# Mutations in a minibinder against a MogA/MoaB family protein

The target is a bacterial molybdenum cofactor biosynthesis protein of the MogA/MoaB family.

Target sequence: MISISIITISDRCSRKEAEDQSGKYLIEALKKSGFNLGKYIIIPDEEEIIIKNLKEITDNKLSNVIITTGGTGISPRDVTPEATKKVIEKELYGISEYIRAESAKKNKKALLSRMVSGVRGECLIINFPGSLNAVKECFDLISDIIPHAIDMIAGKGH

Starting binder: MILKVKKVEDYGPFIEVEFEDHIEVFLLEDGEFKKLEDGSISTKDGLLFKYEDGTYTFNPWEDD

The predicted pose of the binder on its target:
């Protein structure tokens, strides 16, 4: 059974100044899609903290997938893509390109998202934007490829 | 290794455990935690031990 960890990257949520609606939605969505929840963690927009938590989950094999939400824009505190690039060993350009292209058809602001996807060890890491509506759309666009991607990472190919 | 816990908030359907640099969330519906008689909380990842002063430490299960 494929397990998915959720990392919410938000200064406001980490300080208890906002409810993590996007993270909670992703938990419900992954369960409805037949996945199990791994870790559910909320951290501030700090590059070193993001790297630490990504490596903790991947290097200890705590889940097959990490979905991050938040920190993908162009503001000064948005550093999730940079942190993710320092962790992944193989970048998966197609996932992020597909999400941006499809999302941009409905909302051109999607062009400003700097989300990254890639693989470290046996773990697939996917960045999502932070807003609830964006998270809903991103999950719907790519959740069906996850089982195949995990098979490829494991070297099964079939 | 025993980890310092800044705060535990119990919302009923879930708990939030605040560490120094992150918050970890455990869900009741998934059986991820169970409250014990002494006020400690057993979680899927370790024991939240409650001291007499109301503070907690997090003791991961020795399964590595």
């Amino acid at each position: 059974m494929i397990s998915i960890s959720i990392i919410t990257i938000s200064d406001r949520c980490s300080r208890k100044e906002a409810e993590d609606q996007s993270g909670k939605y992703l938990i419900e969505a992954l369960k409805k899609s037949g996945f199990n929840l791994g870790k559910y963690i909320i951290i501030p927009d700090e590059e070193e903290i993001i790297i630490k938590n990504l490596k903790e989950i991947t290097d200890n094999k705590l889940s097959n997938v990490i979905i991050t939400t938040g920190g993908t824009g162009i503001s000064p505190r948005d550093v999730t893509p940079e942190a993710t690039k320092k962790v992944i060993e193989k970048e998966l350009y197609g996932i992020s390109e597909y999400i941006r292209a499809e999302s941009a058809k409905k909302n051109k602001k999607a062009l400003l998202s700097r989300m990254v996807s890639g693989v470290r060890g046996e773990c697939l890491i996917i960045n999502f934007p932070g807003s609830l509506n964006a998270v809903k759309e991103c999950f719907d666009l790519i959740s069906d490829i996850i089982p195949h991607a995990i098979d490829m990472i494991a070297g099964k190919g079939h | 290794m025993i980890l310092k816990v800044k705060k535990v908030e119990d919302y009923g359907p879930f708990i939030e455990v605040e560490f120094e640099d992150h918050i970890e969330v455990f869900l009741l519906e998934d059986g991820e935690f169970k409250k014990l008689e002494d006020g400690s909380i057993s979680t899927k990842d370790g024991l939240l031990f409650k001291y007499e002063d109301g503070t907690y430490t997090f003791n991961p299960w020795e399964d590595d």

All structures and binding outcomes here are computed predictions, not experimental measurements.

## Round 1: E9D and E24D

Combining E9D and E24D gives a predicted loss against the starting binder, which remains the parent sequence. Binder E9 and E24 form salt bridges with target K16 and K39, respectively. Aspartate keeps the charge but shortens the reach, which may strain these pairs, though the variant cannot be reliably placed on the target.

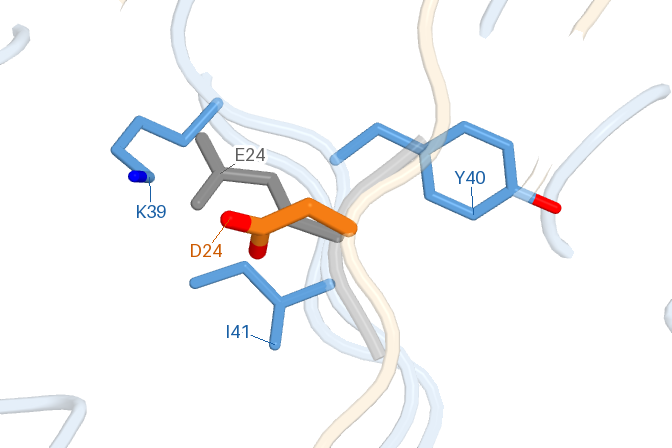
E24D near target K39, Y40 and I41, with the old side chain gray, the new one orange and target residues blue. Here and below, any dashes link polar atoms that lie close in one sampled model; the text counts only contacts that most of the models share.

## Round 2: E18D and V25M

E18D with V25M produces a large predicted loss. Binder E18 only grazes target K16, whereas V25, in the binder's third strand, rests against target Y40 and shares a backbone hydrogen bond with it. Flexible methionine may support this strand pairing poorly, but the variant's position is too uncertain to tell.

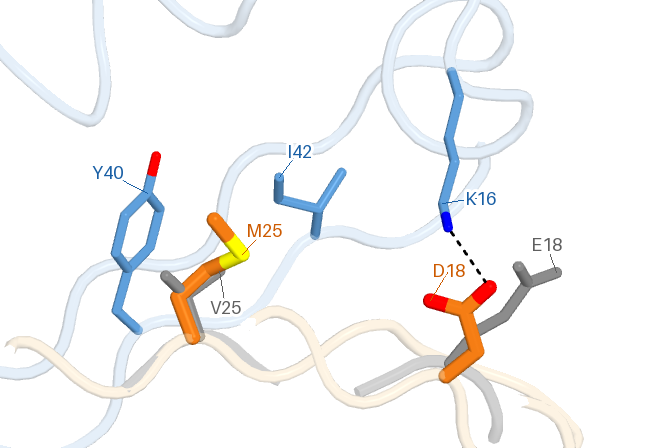
V25M and E18D with target K16, Y40 and I42.

## Round 3: E9D and E32K

Predicted binding is essentially unchanged by E9D and E32K, and neither is kept. Binder D9 preserves the salt bridge to target K16, suggesting that E24D was the costlier mutation in round 1. Binder E32 only brushes target L37 and G38, and its lysine replacement finds no lasting partner.

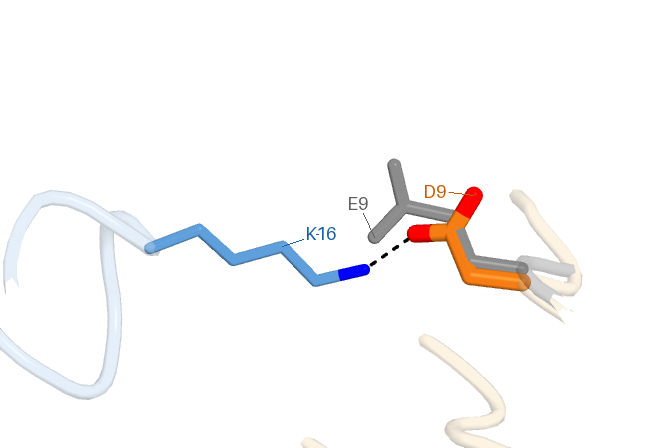
E9D beside target K16.

## Round 4: V25L and E29D

A predicted loss follows V25L and E29D. In the parent sequence, V25 lies against target Y40, and loop residue E29 pairs with target K31. Both substitutions preserve chemistry while altering shape, yet no dependable complex emerges to show which matters.

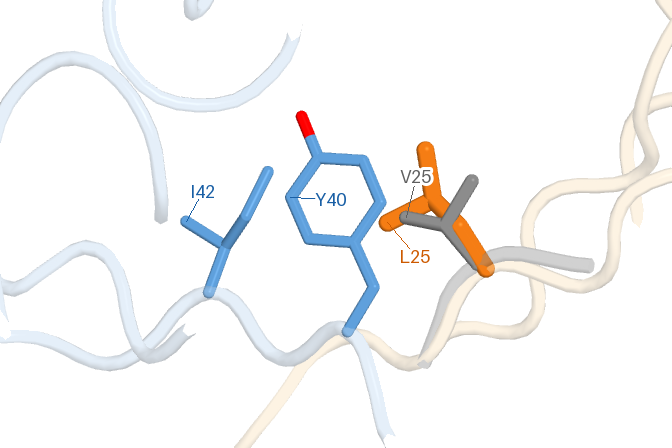
V25L beside target Y40 and I42.

## Round 5: I23W and D30E

With I23W and D30E, the predicted loss is large. Binder I23 nestles against target S14 and K16 and hydrogen-bonds to the backbone of target I42, while binder D30 pairs with target K31. Tryptophan may be too bulky for the strand position, although the variant has no trustworthy placement to confirm this.

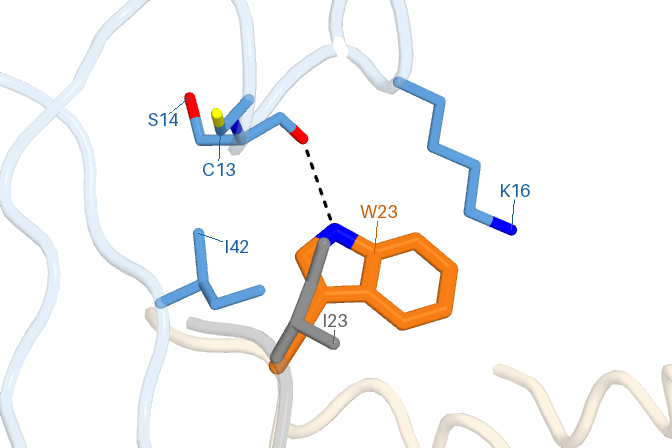
I23W among target C13, S14, K16 and I42.

## Round 6: D30F

D30F alone brings a large predicted gain and becomes the parent sequence. This binder loop position trades its salt bridge with target K31 for nonpolar contact with target I27 and L37. Covering those side chains with an aromatic ring is probably worth more than an ion pair competing with water.

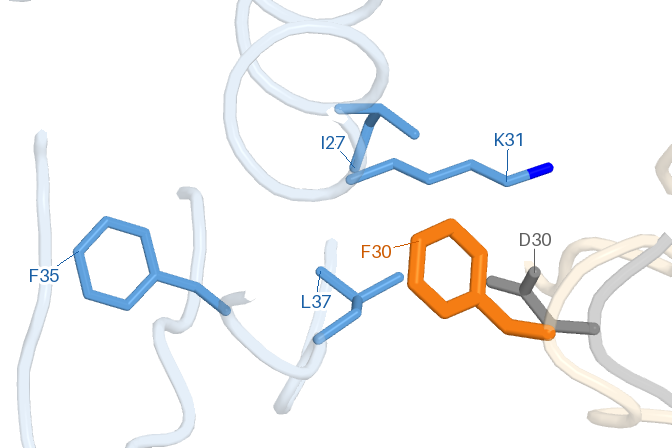
D30F with target I27, K31, F35 and L37.

## Round 7: V25Y and E32Q

Adding V25Y and E32Q yields a predicted gain, and both are carried forward. Binder Y25 keeps the backbone bond and side-chain contact with target Y40 and also reaches target I42. Binder Q32, whose amide can donate hydrogen bonds, engages the backbone of target L37 and G38, which glutamate scarcely met. Elsewhere, binder E18 replaces E9 as a partner of target K16, and binder F14 leaves target K24. Either mutation could account for the gain.

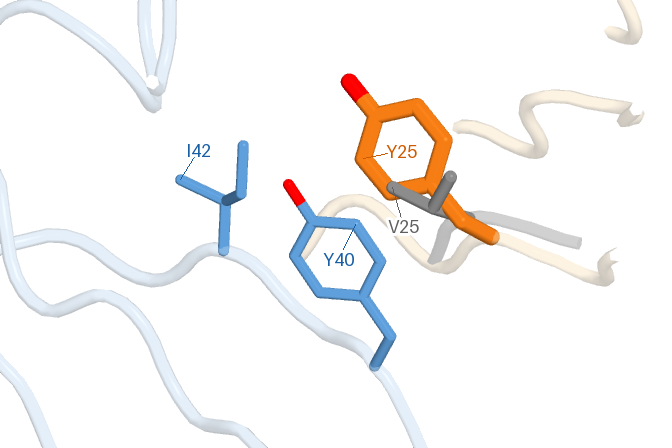
V25Y beside target Y40 and I42.

## Round 8: K44R and D45S

K44R and D45S amount to no clear predicted change, so the parent sequence stands. Where lysine made only glancing contact, binder R44 lies against target G38 and hydrogen-bonds to the backbone of target L37. Serine, however, gives up the salt bridge from binder D45 to target K39. The effects may cancel, or both may be minor.

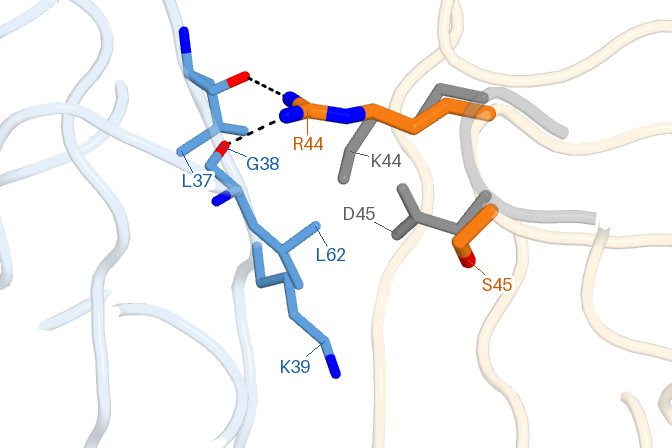
K44R and D45S near target L37, G38 and K39.

## Round 9: H22R and I23L

H22R and I23L together give a predicted gain, and both enter the parent sequence. Binder L23 retains isoleucine's contacts and adds side-chain packing against target I42. Binder R22 touches target I41, as histidine did, but brings positive charge near target K39. Elsewhere, binder D21 picks up contact with target I49, and E18 loses its salt bridge. Better nonpolar packing may outweigh these electrostatic costs, though neither mutation is tested alone.

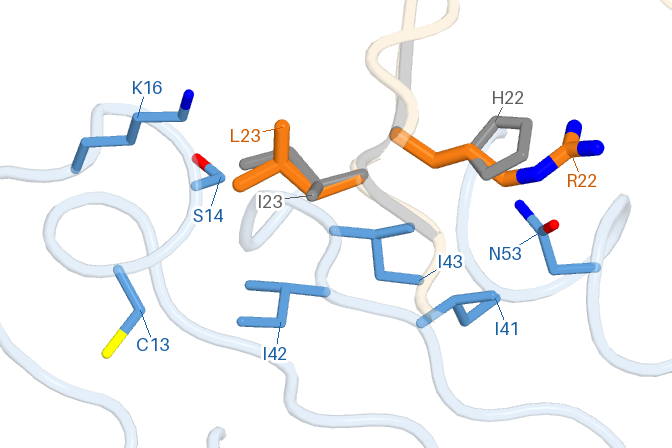
I23L and H22R with target S14, K16, I41 and I42.

## Round 10: E16K and R22T

The combination of E16K and R22T incurs a large predicted loss, with no well-defined complex. Binder E16 forms a salt bridge with target K16, so reversing its charge plausibly turns attraction into repulsion. Threonine removes the like charge near target K39 but may cover less of target I41.

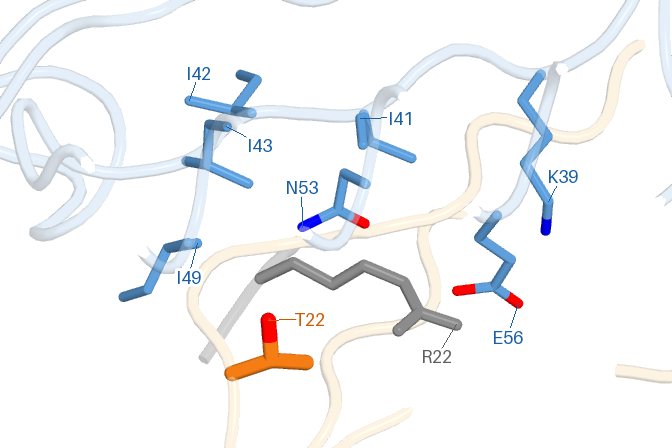
R22T, overlaid on the earlier pose, near target K39, I41 and I43.

## Round 11: E16H and E24A

For E16H with E24A, the result is a large predicted loss. The two binder glutamates pair with target K16 and K39, and E24 also leans on target I41. Removing both charges probably weakens the hold on this lysine-rich surface, and the model cannot settle on an arrangement.

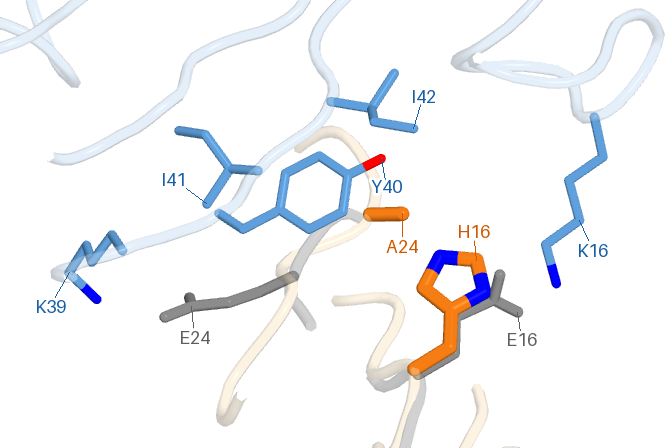
E24A and E16H, overlaid on the earlier pose, with target K16, K39 and I41.

## Round 12: L23Q

L23Q by itself causes a large predicted loss and leaves the binder's position unresolved. Binder L23 fits against target S14, K16 and I42. A polar amide is presumably costly to bury there, even though glutamine could still form the backbone hydrogen bond.

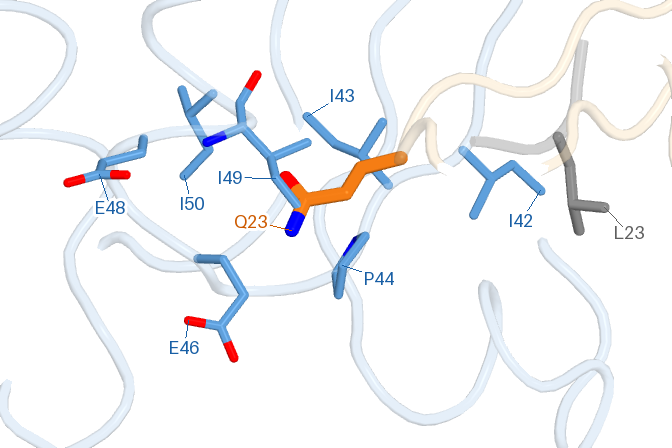
L23Q, overlaid on the earlier pose, with target I42, I43, P44 and I49.

## Round 13: Y25D

A large predicted loss results from Y25D, with no reliable binding geometry. The ring of binder Y25 spans target Y40 and I42. Aspartate is short, charged and poorly suited to strands, so it likely undermines both packing and backbone pairing.

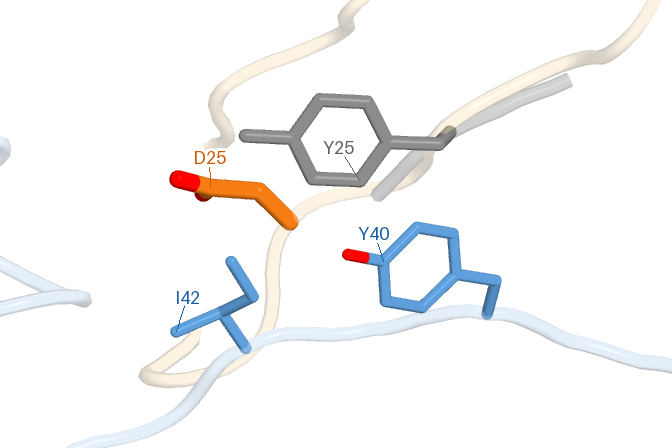
Y25D, overlaid on the earlier pose, beside target Y40 and I42.

## Round 14: Y25M and F30H

Y25M and F30H lead to a large predicted loss, and the complex is poorly defined. In the parent sequence, Y25 covers target Y40 and I42, while F30 contacts target I27, K31, N36 and L37. Methionine lacks a flat ring and histidine is more polar than phenylalanine, so either patch could suffer.

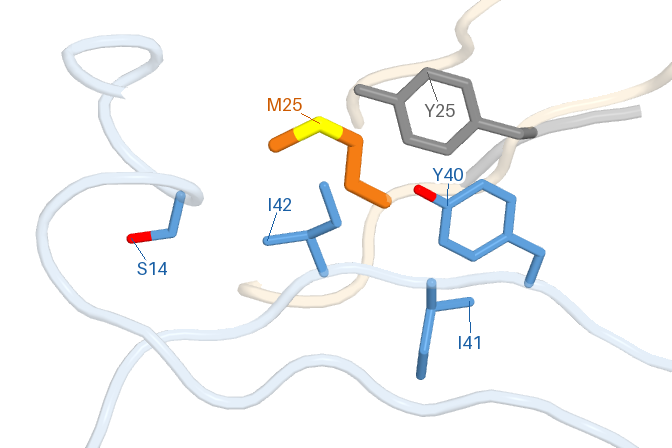
Y25M, overlaid on the earlier pose, with target S14, Y40, I41 and I42.

## Round 15: R22Y and Q32W

Introducing R22Y and Q32W carries a large predicted loss. Binder R22 lies along target I41, and Q32 bonds to the backbone of target L37 and G38. Rigid rings may fit these sites badly, but without a credible placement the cause remains open.

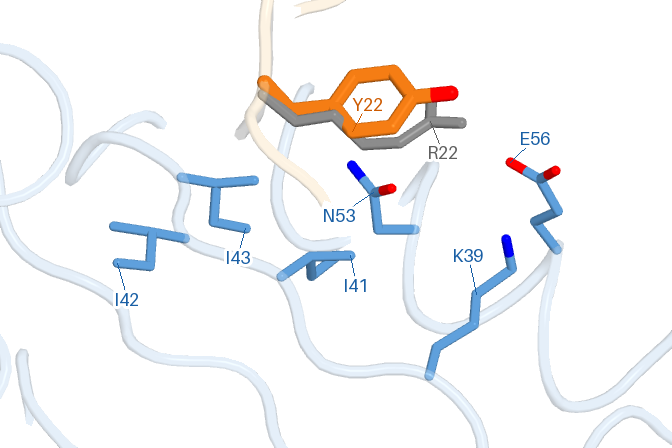
R22Y, overlaid on the earlier pose, near target K39, I41 and I43.

## Round 16: L27M

The single mutation L27M gives a large predicted loss. Binder L27 sits against target I27 and L37, whereas M27 is modelled against target E46 and I49, implying that the binder has moved. Leucine's branched shape may be what anchors the original arrangement.

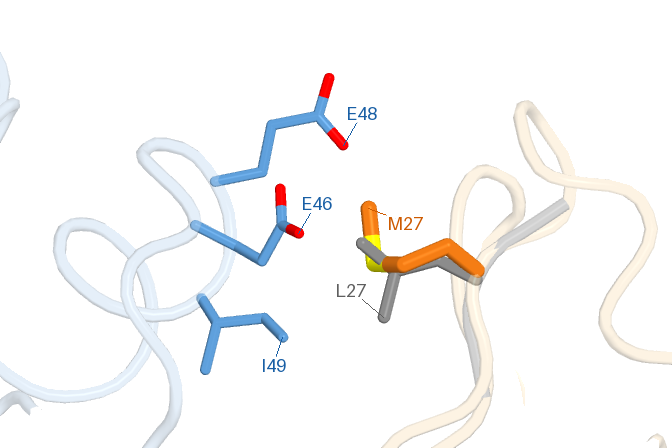
L27M with target E46, E48 and I49, the old binder superimposed on the new pose.

## The resulting design and the target's preferences

The best design comes from round 9 and carries H22R, I23L, V25Y, D30F and E32Q. It shows a large predicted gain over the starting binder, with a confidently modelled interface.

Final binder: MILKVKKVEDYGPFIEVEFEDRLEYFLLEFGQFKKLEDGSISTKDGLLFKYEDGTYTFNPWEDD

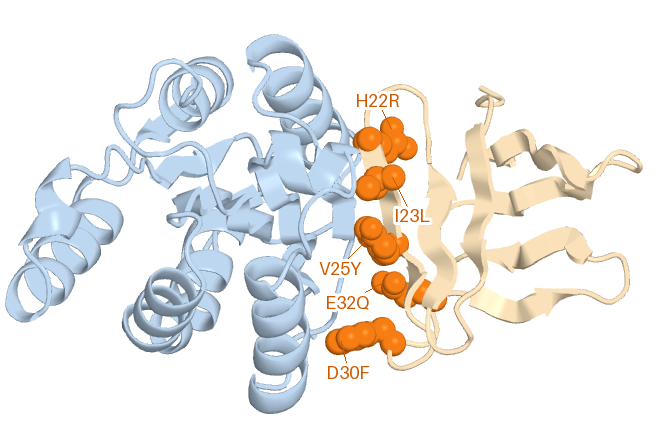
The final complex, with the target pale blue, the binder pale orange and side chains that differ from the start as orange spheres.

The predictions favor a binder strand that pairs with the target backbone at Y40 and I42, with leucine at binder position 23 and tyrosine at 25 covering the adjacent surface. They also favor leucine at 27 and phenylalanine at 30 against target I27 and L37, with that phenylalanine the only gain traced to a single mutation.

Around this core, the favored design places acidic E16 opposite target K16, E24 and D45 opposite target K39, and D21 opposite target K52. Binder R22 lies along target I41, and Q32 bonds to the target backbone at L37 and G38, though their individual value is unresolved.

The predictions most clearly disfavor glutamine at binder position 23, aspartate at 25 and methionine at 27. Evidence from paired mutations also cautions against tryptophan at 23, methionine or leucine at 25, and replacing the glutamates at 16 and 24.